Mutational series of a minibinder against an Activator of Hsp90 ATPase homologue domain protein

The target was the Activator of Hsp90 ATPase homologue 1/2-like C-terminal domain-containing protein from the Terrabacteria group.

Target sequence: MVVNVCPAAVSFAPPEKIWSVLTTAERIGEWQDARFISAEPPGAMKAGQVIKLAARGFGREWPVRIDVLDVDPQRRWVDMVVHLPFGVDNHEHVTLTQTKDGGTLVRRN

Starting binder sequence: FTEEDLANFPTPEDRAFAVAVINENLQLGKPGGPKAPRKEDISAEERARFEELRDRARYIIRNADRYSPMMVQGAREFLARVNALLN

Modelled complex:
Amino acid sequence: MVVNVCPAAVSFAPPEKIWSVLTTAERIGEWQDARFISAEPPGAMKAGQVIKLAARGFGREWPVRIDVLDVDPQRRWVDMVVHLPFGVDNHEHVTLTQTKDGGTLVRRN
Amino acid sequence: FTEEDLANFPTPEDRAFAVAVINENLQLGKPGGPKAPRKEDISAEERARFEELRDRARYIIRNADRYSPMMVQGAREFLARVNALLN
């Protein structure tokens, strides 16, 4: 079963700053409620990268694996599969667009 | 997941709720990071999803004697986050 909630997030920071944070795997804990464990290969997100996190919930940490499928820095798109506990996998397509005020709308579908 | 995880989340319904909560914790982010969406930025479909999870959390808390302490504590923490989002 796929369990998916895809709320939009809005930031006052410009898209290039949000993109930099979002695509730097080691900084993922700055914007997700999770602790970074590893990225292989290290560095900026790229197709084929495997990211391991410890997500929080229920008073403990939970192992989560992200398989990065595709990254389009020009269009600011990222496709990934998030492997959640109890065998649940979510396919996420993340996009960044600029708001009228110069900030960033982050969508996850 | 472990035998302890199955004991703390014994039914498929319990596990589905747990996964939903863990996923939302990833999506909502940390203080100081990208902000969670405000209620005016949430679609009707997203709002209905949050309300369903809120109702489930409330049920678990009201029936705490039927659930593991881990399940109840997680429901309380999640309810606080969702209430802040929904006002």
């Amino acid at each position: 079963m796929v369990v998916n909630v895809c709320p939009a997030a809005v930031s006052f920071a410009p898209p290039e700053k949000i993109w930099s944070v979002l695509t730097t795997a080691e900084r993922i804990g700055e914007w997700q409620d999770a602790r970074f464990i590893s990225a292989e290969p290290p560095g900026a997100m790229k197709a084929g990268q495997v990211i391991k996190l410890a997500a929080r919930g229920f008073g403990r940490e939970w192992p989560v694996r992200i398989d990065v499928l595709d990254v389009d820095p020009q269009r600011r798109w990222v496709d990934m599969v998030v492997h959640l506990p109890f065998g649940v996998d979510n396919h996420e397509h993340v996009t960044l667009t600029q708001t009228k005020d110069g900030g960033t709308l982050v969508r996850r579908n | 997941f472990t035998e302890e995880d199955l004991a703390n989340f014994p039914t498929p319904e319990d596990r589905a709720f747990a996964v939903a909560v863990i996923n939302e914790n990833l999506q909502l982010g940390k203080p100081g990071g990208p902000k969670a969406p405000r209620k005016e930025d949430i679609s009707a479909e997203e709002r209905a999803r949050f309300e369903e999870l809120r109702d489930r959390a409330r049920y678990i808390i009201r029936n705490a004697d039927r659930y593991s302490p881990m399940m109840v504590q997680g429901a309380r923490e999640f309810l606080a986050r969702v209430n802040a989002l929904l006002n």

All structures and effects described here were predicted by computation, and none was measured in the laboratory.

The first mutant changed binder arginine 81 to asparagine in helix 4, where the arginine formed a salt bridge with target Asp33. Predicted binding was essentially unchanged, and the starting design remained the parent, the best design so far on which each mutant was built. Asn81 made no lasting target contact, suggesting that the bridge contributed little.

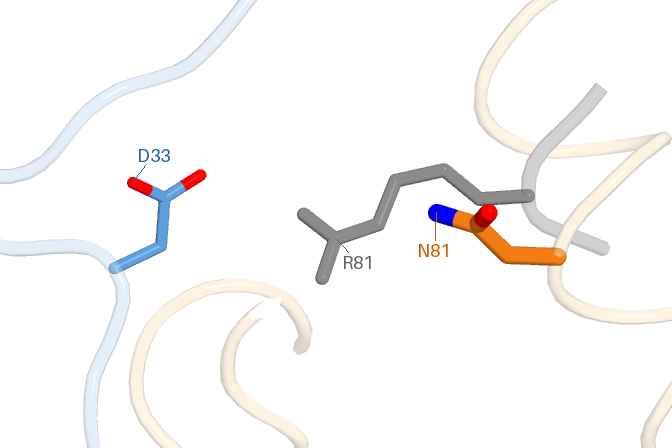
Arginine 81 to asparagine beside target Asp33, with the old side chain gray, the new one orange and target residues blue. Here and below, any dashes link polar atoms that lie close in one sampled model; the discussion ignores those that don't recur across predictions.

Binder phenylalanine 9, a loop residue lying against target Phe58, Trp62 and Phe86, was mutated to tryptophan. Binding was predicted to stay about the same, and the parent was kept. Trp9 met the same aromatic residues, so the larger ring apparently added little.

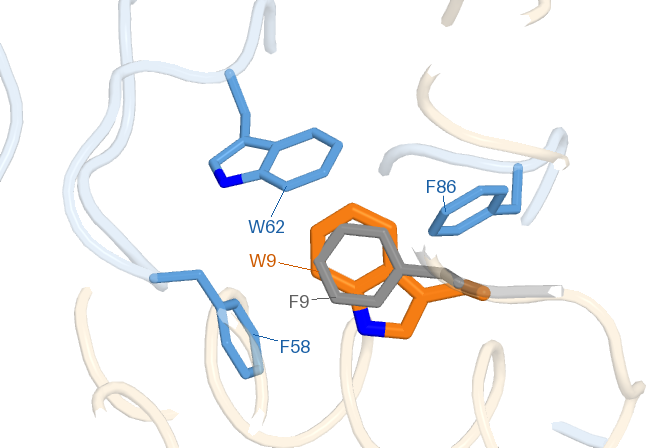
Phenylalanine 9 to tryptophan among target Phe58, Trp62 and Phe86.

In binder helix 2, asparagine 25 to arginine replaced a residue hydrogen-bonded to the backbone of target Arg56. The mutation was neutral for predicted binding and was set aside. Arg25 formed a salt bridge with target Asp33 but approached the positive charge of Arg56, and these effects may have cancelled.

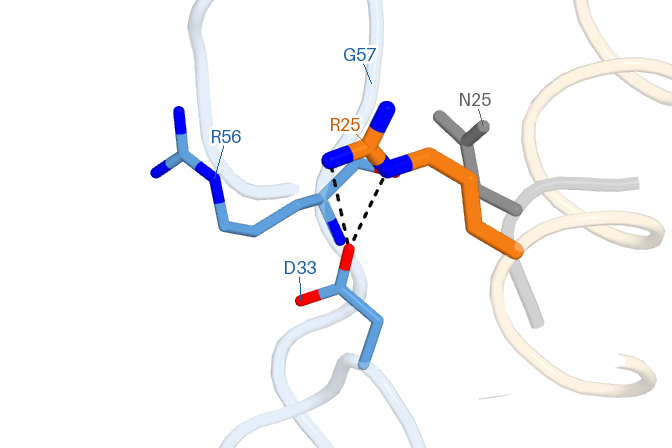
Asparagine 25 to arginine near target Asp33 and Arg56.

Arginine 49, in binder helix 3, only grazed target Asn4 and was changed to isoleucine. Modelled binding resembled that of the parent, which was retained. Ile49 made hydrophobic contact with target Val3 and Val5, without evident benefit.

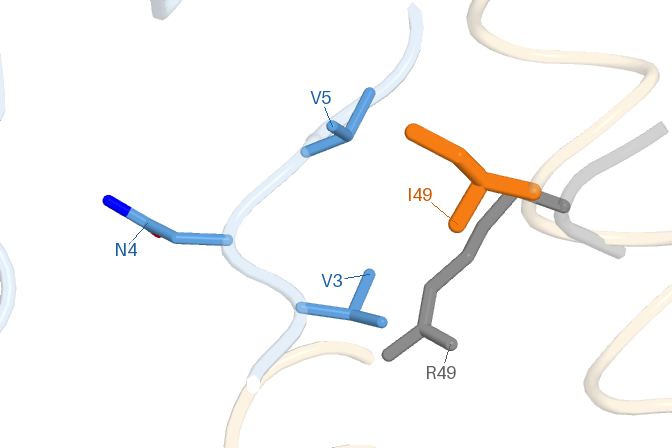
Arginine 49 to isoleucine beside target Val3, Asn4 and Val5.

A double mutant combined alanine 18 to tryptophan, in binder helix 2 against target Phe58, with arginine 49 to threonine near target Asn4. Little change in binding was predicted, and neither mutation was kept. Trp18 reached target Phe58, Trp62, Pro85 and Phe86, and Thr49 touched target Val5. The binder shifted, however, and its Asp5 and Phe9 left target Phe86, possibly offsetting the added contacts.

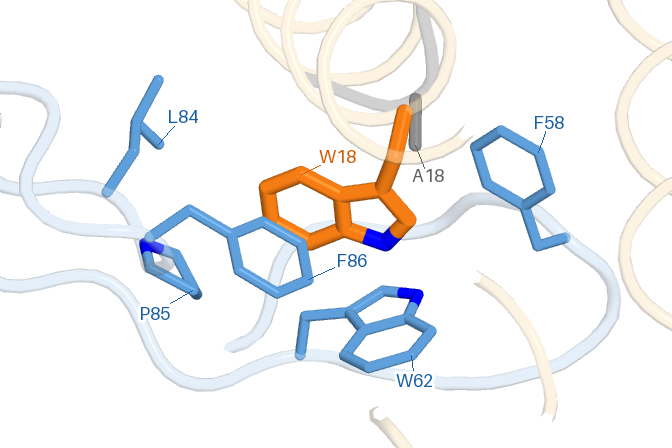
Alanine 18 to tryptophan among target Phe58, Trp62, Pro85 and Phe86.

Binder arginine 81, the helix 4 partner of target Asp33, was next mutated to alanine. This was predicted to impair binding severely and was discarded. The mutant could not be placed reliably on the target. Because asparagine had removed the same salt bridge harmlessly, the contacts did not explain the result.

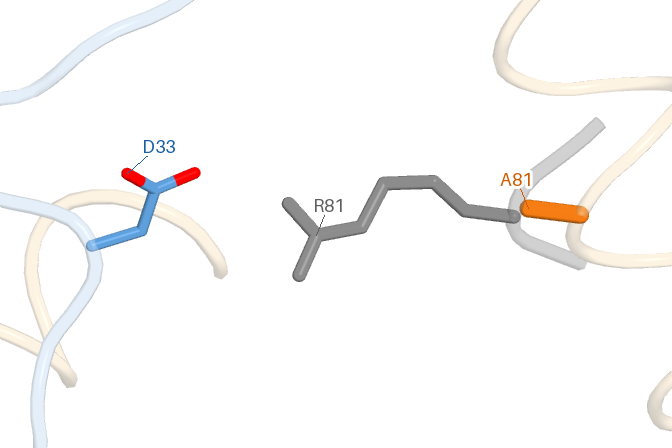
Arginine 81 to alanine, superimposed on the parent's pose, near target Asp33.

Lysine 35 to phenylalanine altered a binder loop residue in marginal contact with target Ala9, Val10 and Phe12. The mutation was predicted to improve binding, and this mutant became the parent. Phe35 settled against Ile18 and Trp31, both in target helices, while binder Gln27 gained contact with target Cys6 and a backbone hydrogen bond to target Arg108. The ring probably covered a hydrophobic surface poorly suited to a charged lysine.

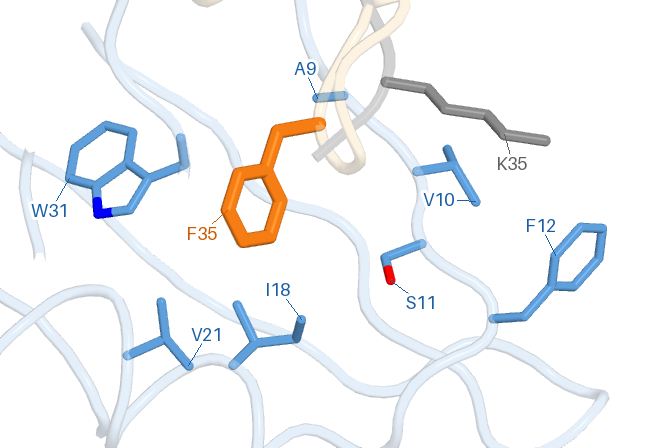
Lysine 35 to phenylalanine with target Ala9, Val10, Phe12, Ile18 and Trp31.

Binder isoleucine 42, a loop residue that brushed target Pro7, was changed to leucine. Predicted binding hardly moved, and the parent stood. Leu42 had no persistent target contact, consistent with a peripheral position.

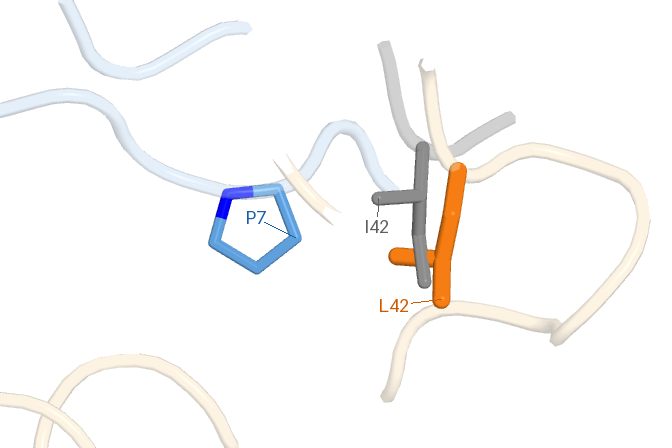
Isoleucine 42 to leucine near target Pro7.

Glycine 74 to valine and glutamate 77 to methionine were made together in binder helix 4. Both original residues lightly touched target Phe58, and Glu77 also skimmed target Gly59. The pair was predicted to impair binding and was dropped. Both new side chains engaged Phe58, but binder Phe9, Phe17 and Ala18 lost it. Added bulk may have displaced better partners of this ring, although the two mutations were not separated.

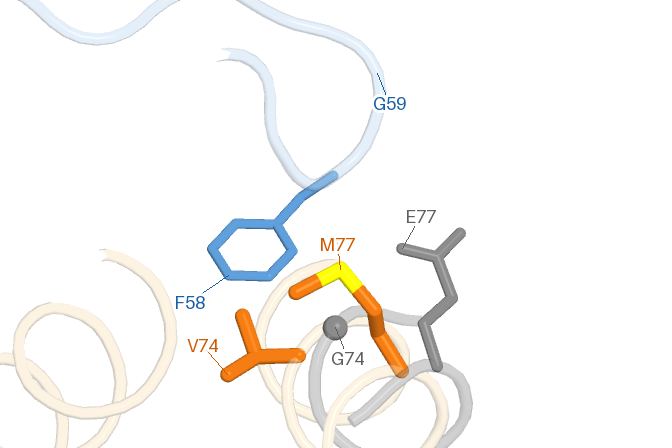
Glycine 74 to valine and glutamate 77 to methionine beside target Phe58 and Gly59.

Proline 34, in a binder loop resting on target Trp31, was mutated to alanine. No appreciable effect on binding was predicted, and the proline stayed. Ala34 only grazed target Val10 and Ser11, so the proline's contact seemed dispensable, perhaps because binder Phe35 also covered Trp31.

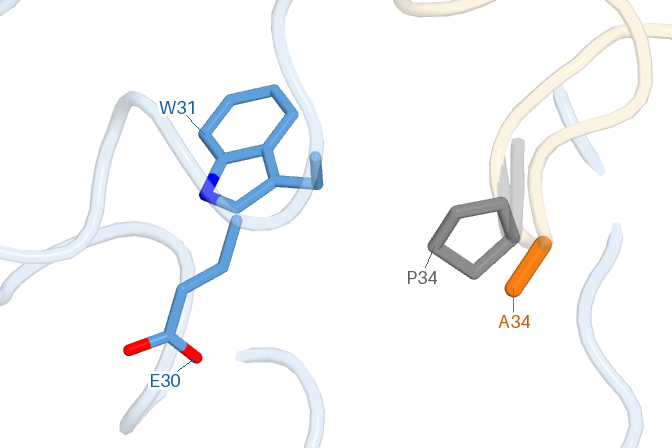
Proline 34 to alanine near target Glu30 and Trp31.

In binder helix 1, aspartate 5 to phenylalanine replaced a residue that formed a salt bridge with target Arg60 and touched target Trp62 and Phe86. Computed binding was comparable, and the parent was retained. Phe5 lay against Arg60 and Trp62, while binder Phe1 moved from Phe86 to target Trp62 and Pro63. The new packing may have compensated for the lost charge pair.

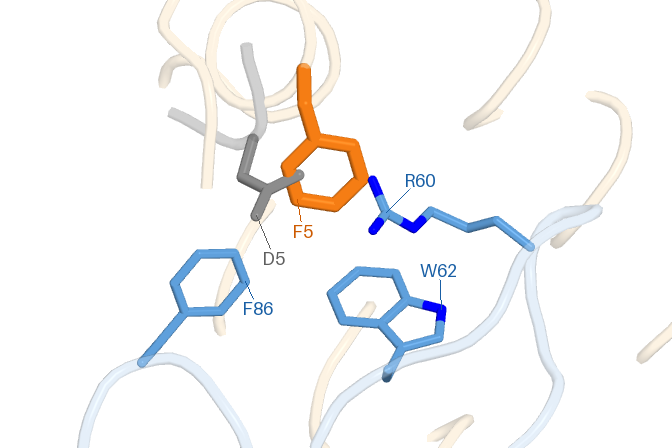
Aspartate 5 to phenylalanine with target Arg60, Trp62 and Phe86.

Valine 21 to alanine, in binder helix 2, was paired with glutamate 46 to arginine, in helix 3. The valine had contacted target Phe58, and the glutamate target Val5, Cys6 and Pro7. Predicted binding was similar, and neither mutation was adopted. Ala21 still reached Phe58, and Arg46 kept Pro7 and hydrogen-bonded to the backbone of target Ala8. Losses elsewhere, including the contact of binder Phe50 with Pro7, may have balanced that bond.

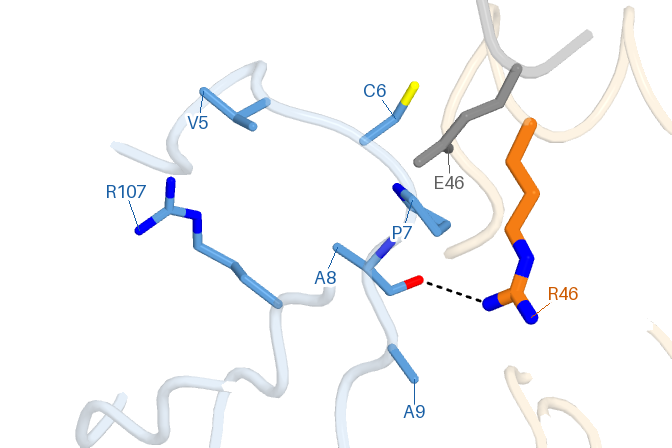
Glutamate 46 to arginine beside target Val5, Cys6, Pro7 and Ala8.

Binder glycine 74, at the fringe of target Phe58, was then changed alone to threonine. The mutation was predicted to impair binding and was rejected. Thr74 contacted Phe58, while binder Phe17 lost that ring and binder Met70 lost target Arg60. As with the valine-containing mutant, a branched side chain here appeared to crowd the existing packing.

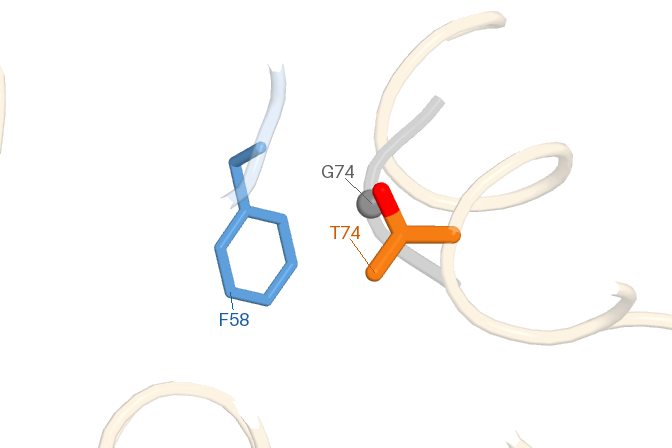
Glycine 74 to threonine beside target Phe58.

Aspartate 5 to glycine removed the binder side chain that paired with target Arg60 and touched Trp62 and Phe86. Binding was predicted to be largely unaffected, and the parent was kept. Gly5 scarcely reached Phe86, but binder Glu4 took up a salt bridge with Arg60, plausibly standing in for the aspartate.

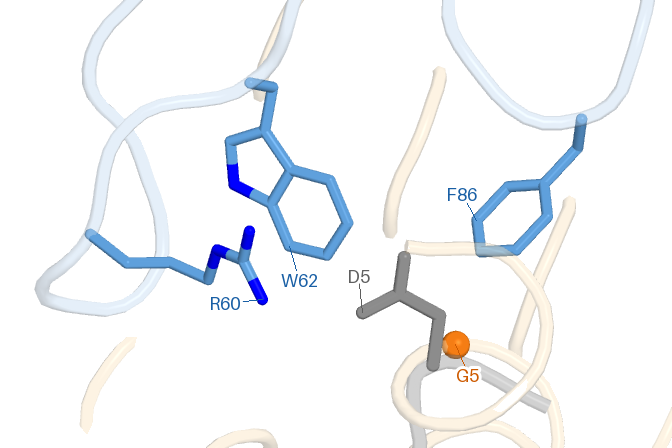
Aspartate 5 to glycine with target Arg60, Trp62 and Phe86.

Phenylalanine 1, at the binder's amino terminus against target Phe86, was mutated to methionine. This was predicted to improve binding, giving a new parent carrying Met1 and Phe35. Met1 touched the same target residue, so the contacts offered no clear explanation, though a flexible side chain may have fitted the ring more easily.

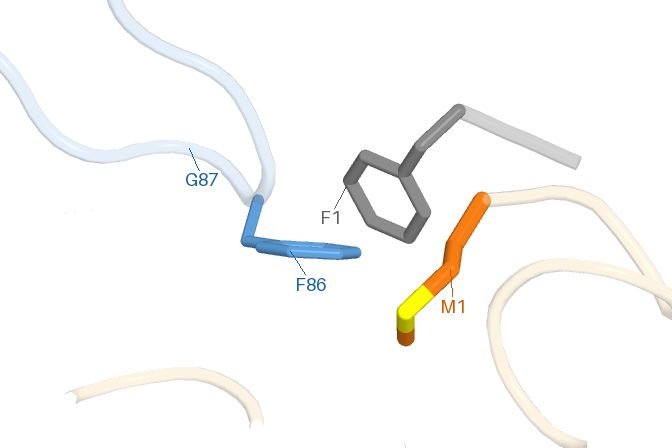
Phenylalanine 1 to methionine near target Phe86 and Gly87.

Aspartate 5 to methionine was combined with valine 21 to phenylalanine. In this parent, binder Asp5 paired with target Arg60 and touched target Phe86, and binder Val21 met target Phe58. The combination was predicted to impair binding greatly and was not retained. Met5 contacted target Trp62, Phe21 stayed on Phe58, and binder Glu4 bridged to Arg60. Since position 5 had tolerated other changes, crowding by Phe21 was a plausible cause, but no mutant isolated it.

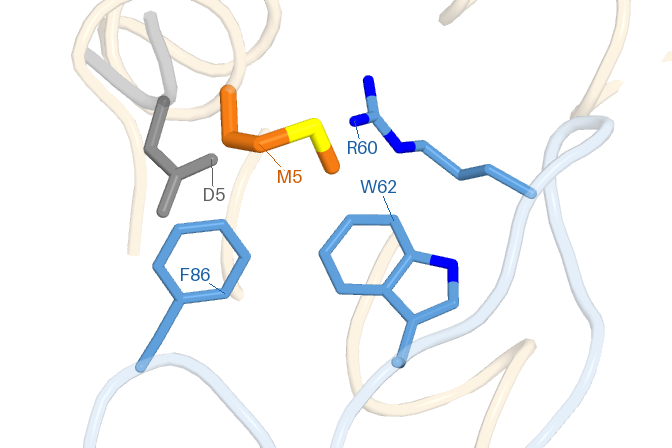
Aspartate 5 to methionine with target Arg60, Trp62 and Phe86.

Aspartate 5 to glutamate was made with asparagine 25 to leucine, altering the binder's partners for target Arg60 and the target Arg56 backbone, respectively. Together they were predicted to improve binding, and both were kept. Glu5 preserved the salt bridge and touched target Trp62 as well as Phe86, whereas Leu25 gave up the hydrogen bond and only brushed Arg56. Binder Val19, Leu26 and Gln27 gained contacts with target Pro85, Gln32 and Arg108, respectively, and binder Arg81 lost its bridge to target Asp33. Glutamate's longer reach or the greater helix propensity of both new residues may have helped, but neither mutation could be credited alone.

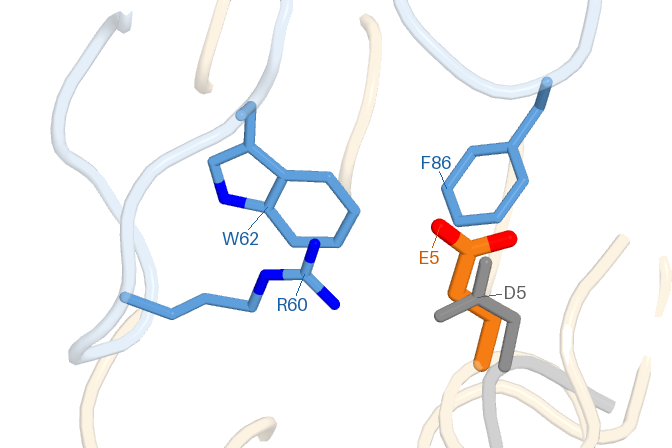
Aspartate 5 to glutamate with target Arg60, Trp62 and Phe86.

This last mutant was the best overall. It differed from the starting design by Met1, Glu5, Leu25 and Phe35, which together were predicted to improve binding greatly, and its interface was modelled with confidence.

Final binder sequence: MTEEELANFPTPEDRAFAVAVINELLQLGKPGGPFAPRKEDISAEERARFEELRDRARYIIRNADRYSPMMVQGAREFLARVNALLN

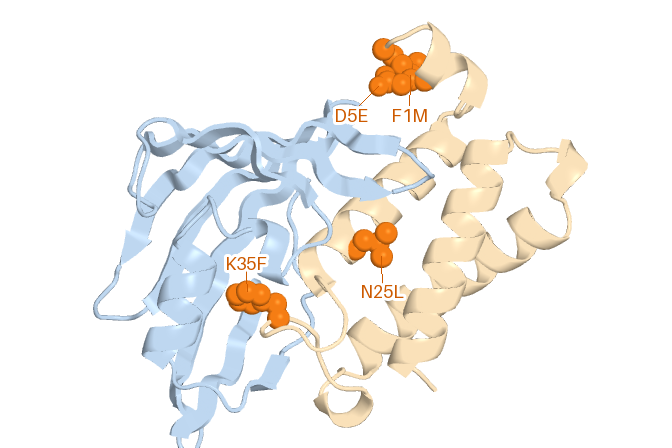
The final complex, with the target pale blue, the binder pale orange and side chains that differ from the start as orange spheres.

Overall, the predictions favored hydrophobic coverage of two target surfaces. Around target Phe58, Trp62 and Phe86, this came from binder Met1, Phe9 and Met70 and from Phe17, Ala18, Val19, Val21 and Ile22 of helix 2, with methionine preferred over phenylalanine at position 1. Target Ile18, Leu22, Trp31 and Val106 were served by an aromatic ring at binder position 35. The favored design also placed acidic residues at positions 4 and 5 beside target Arg60, carried leucine at 25, and hydrogen-bonded through Asn23 and Gln27 to target Asn90 and Glu92. The predictions disfavored replacing binder Gly74 with a branched residue, alanine at 81, and Phe21 combined with Met5, while larger rings at 9 or 18 and new contacts near the target's amino terminus brought no net gain in the mutants examined.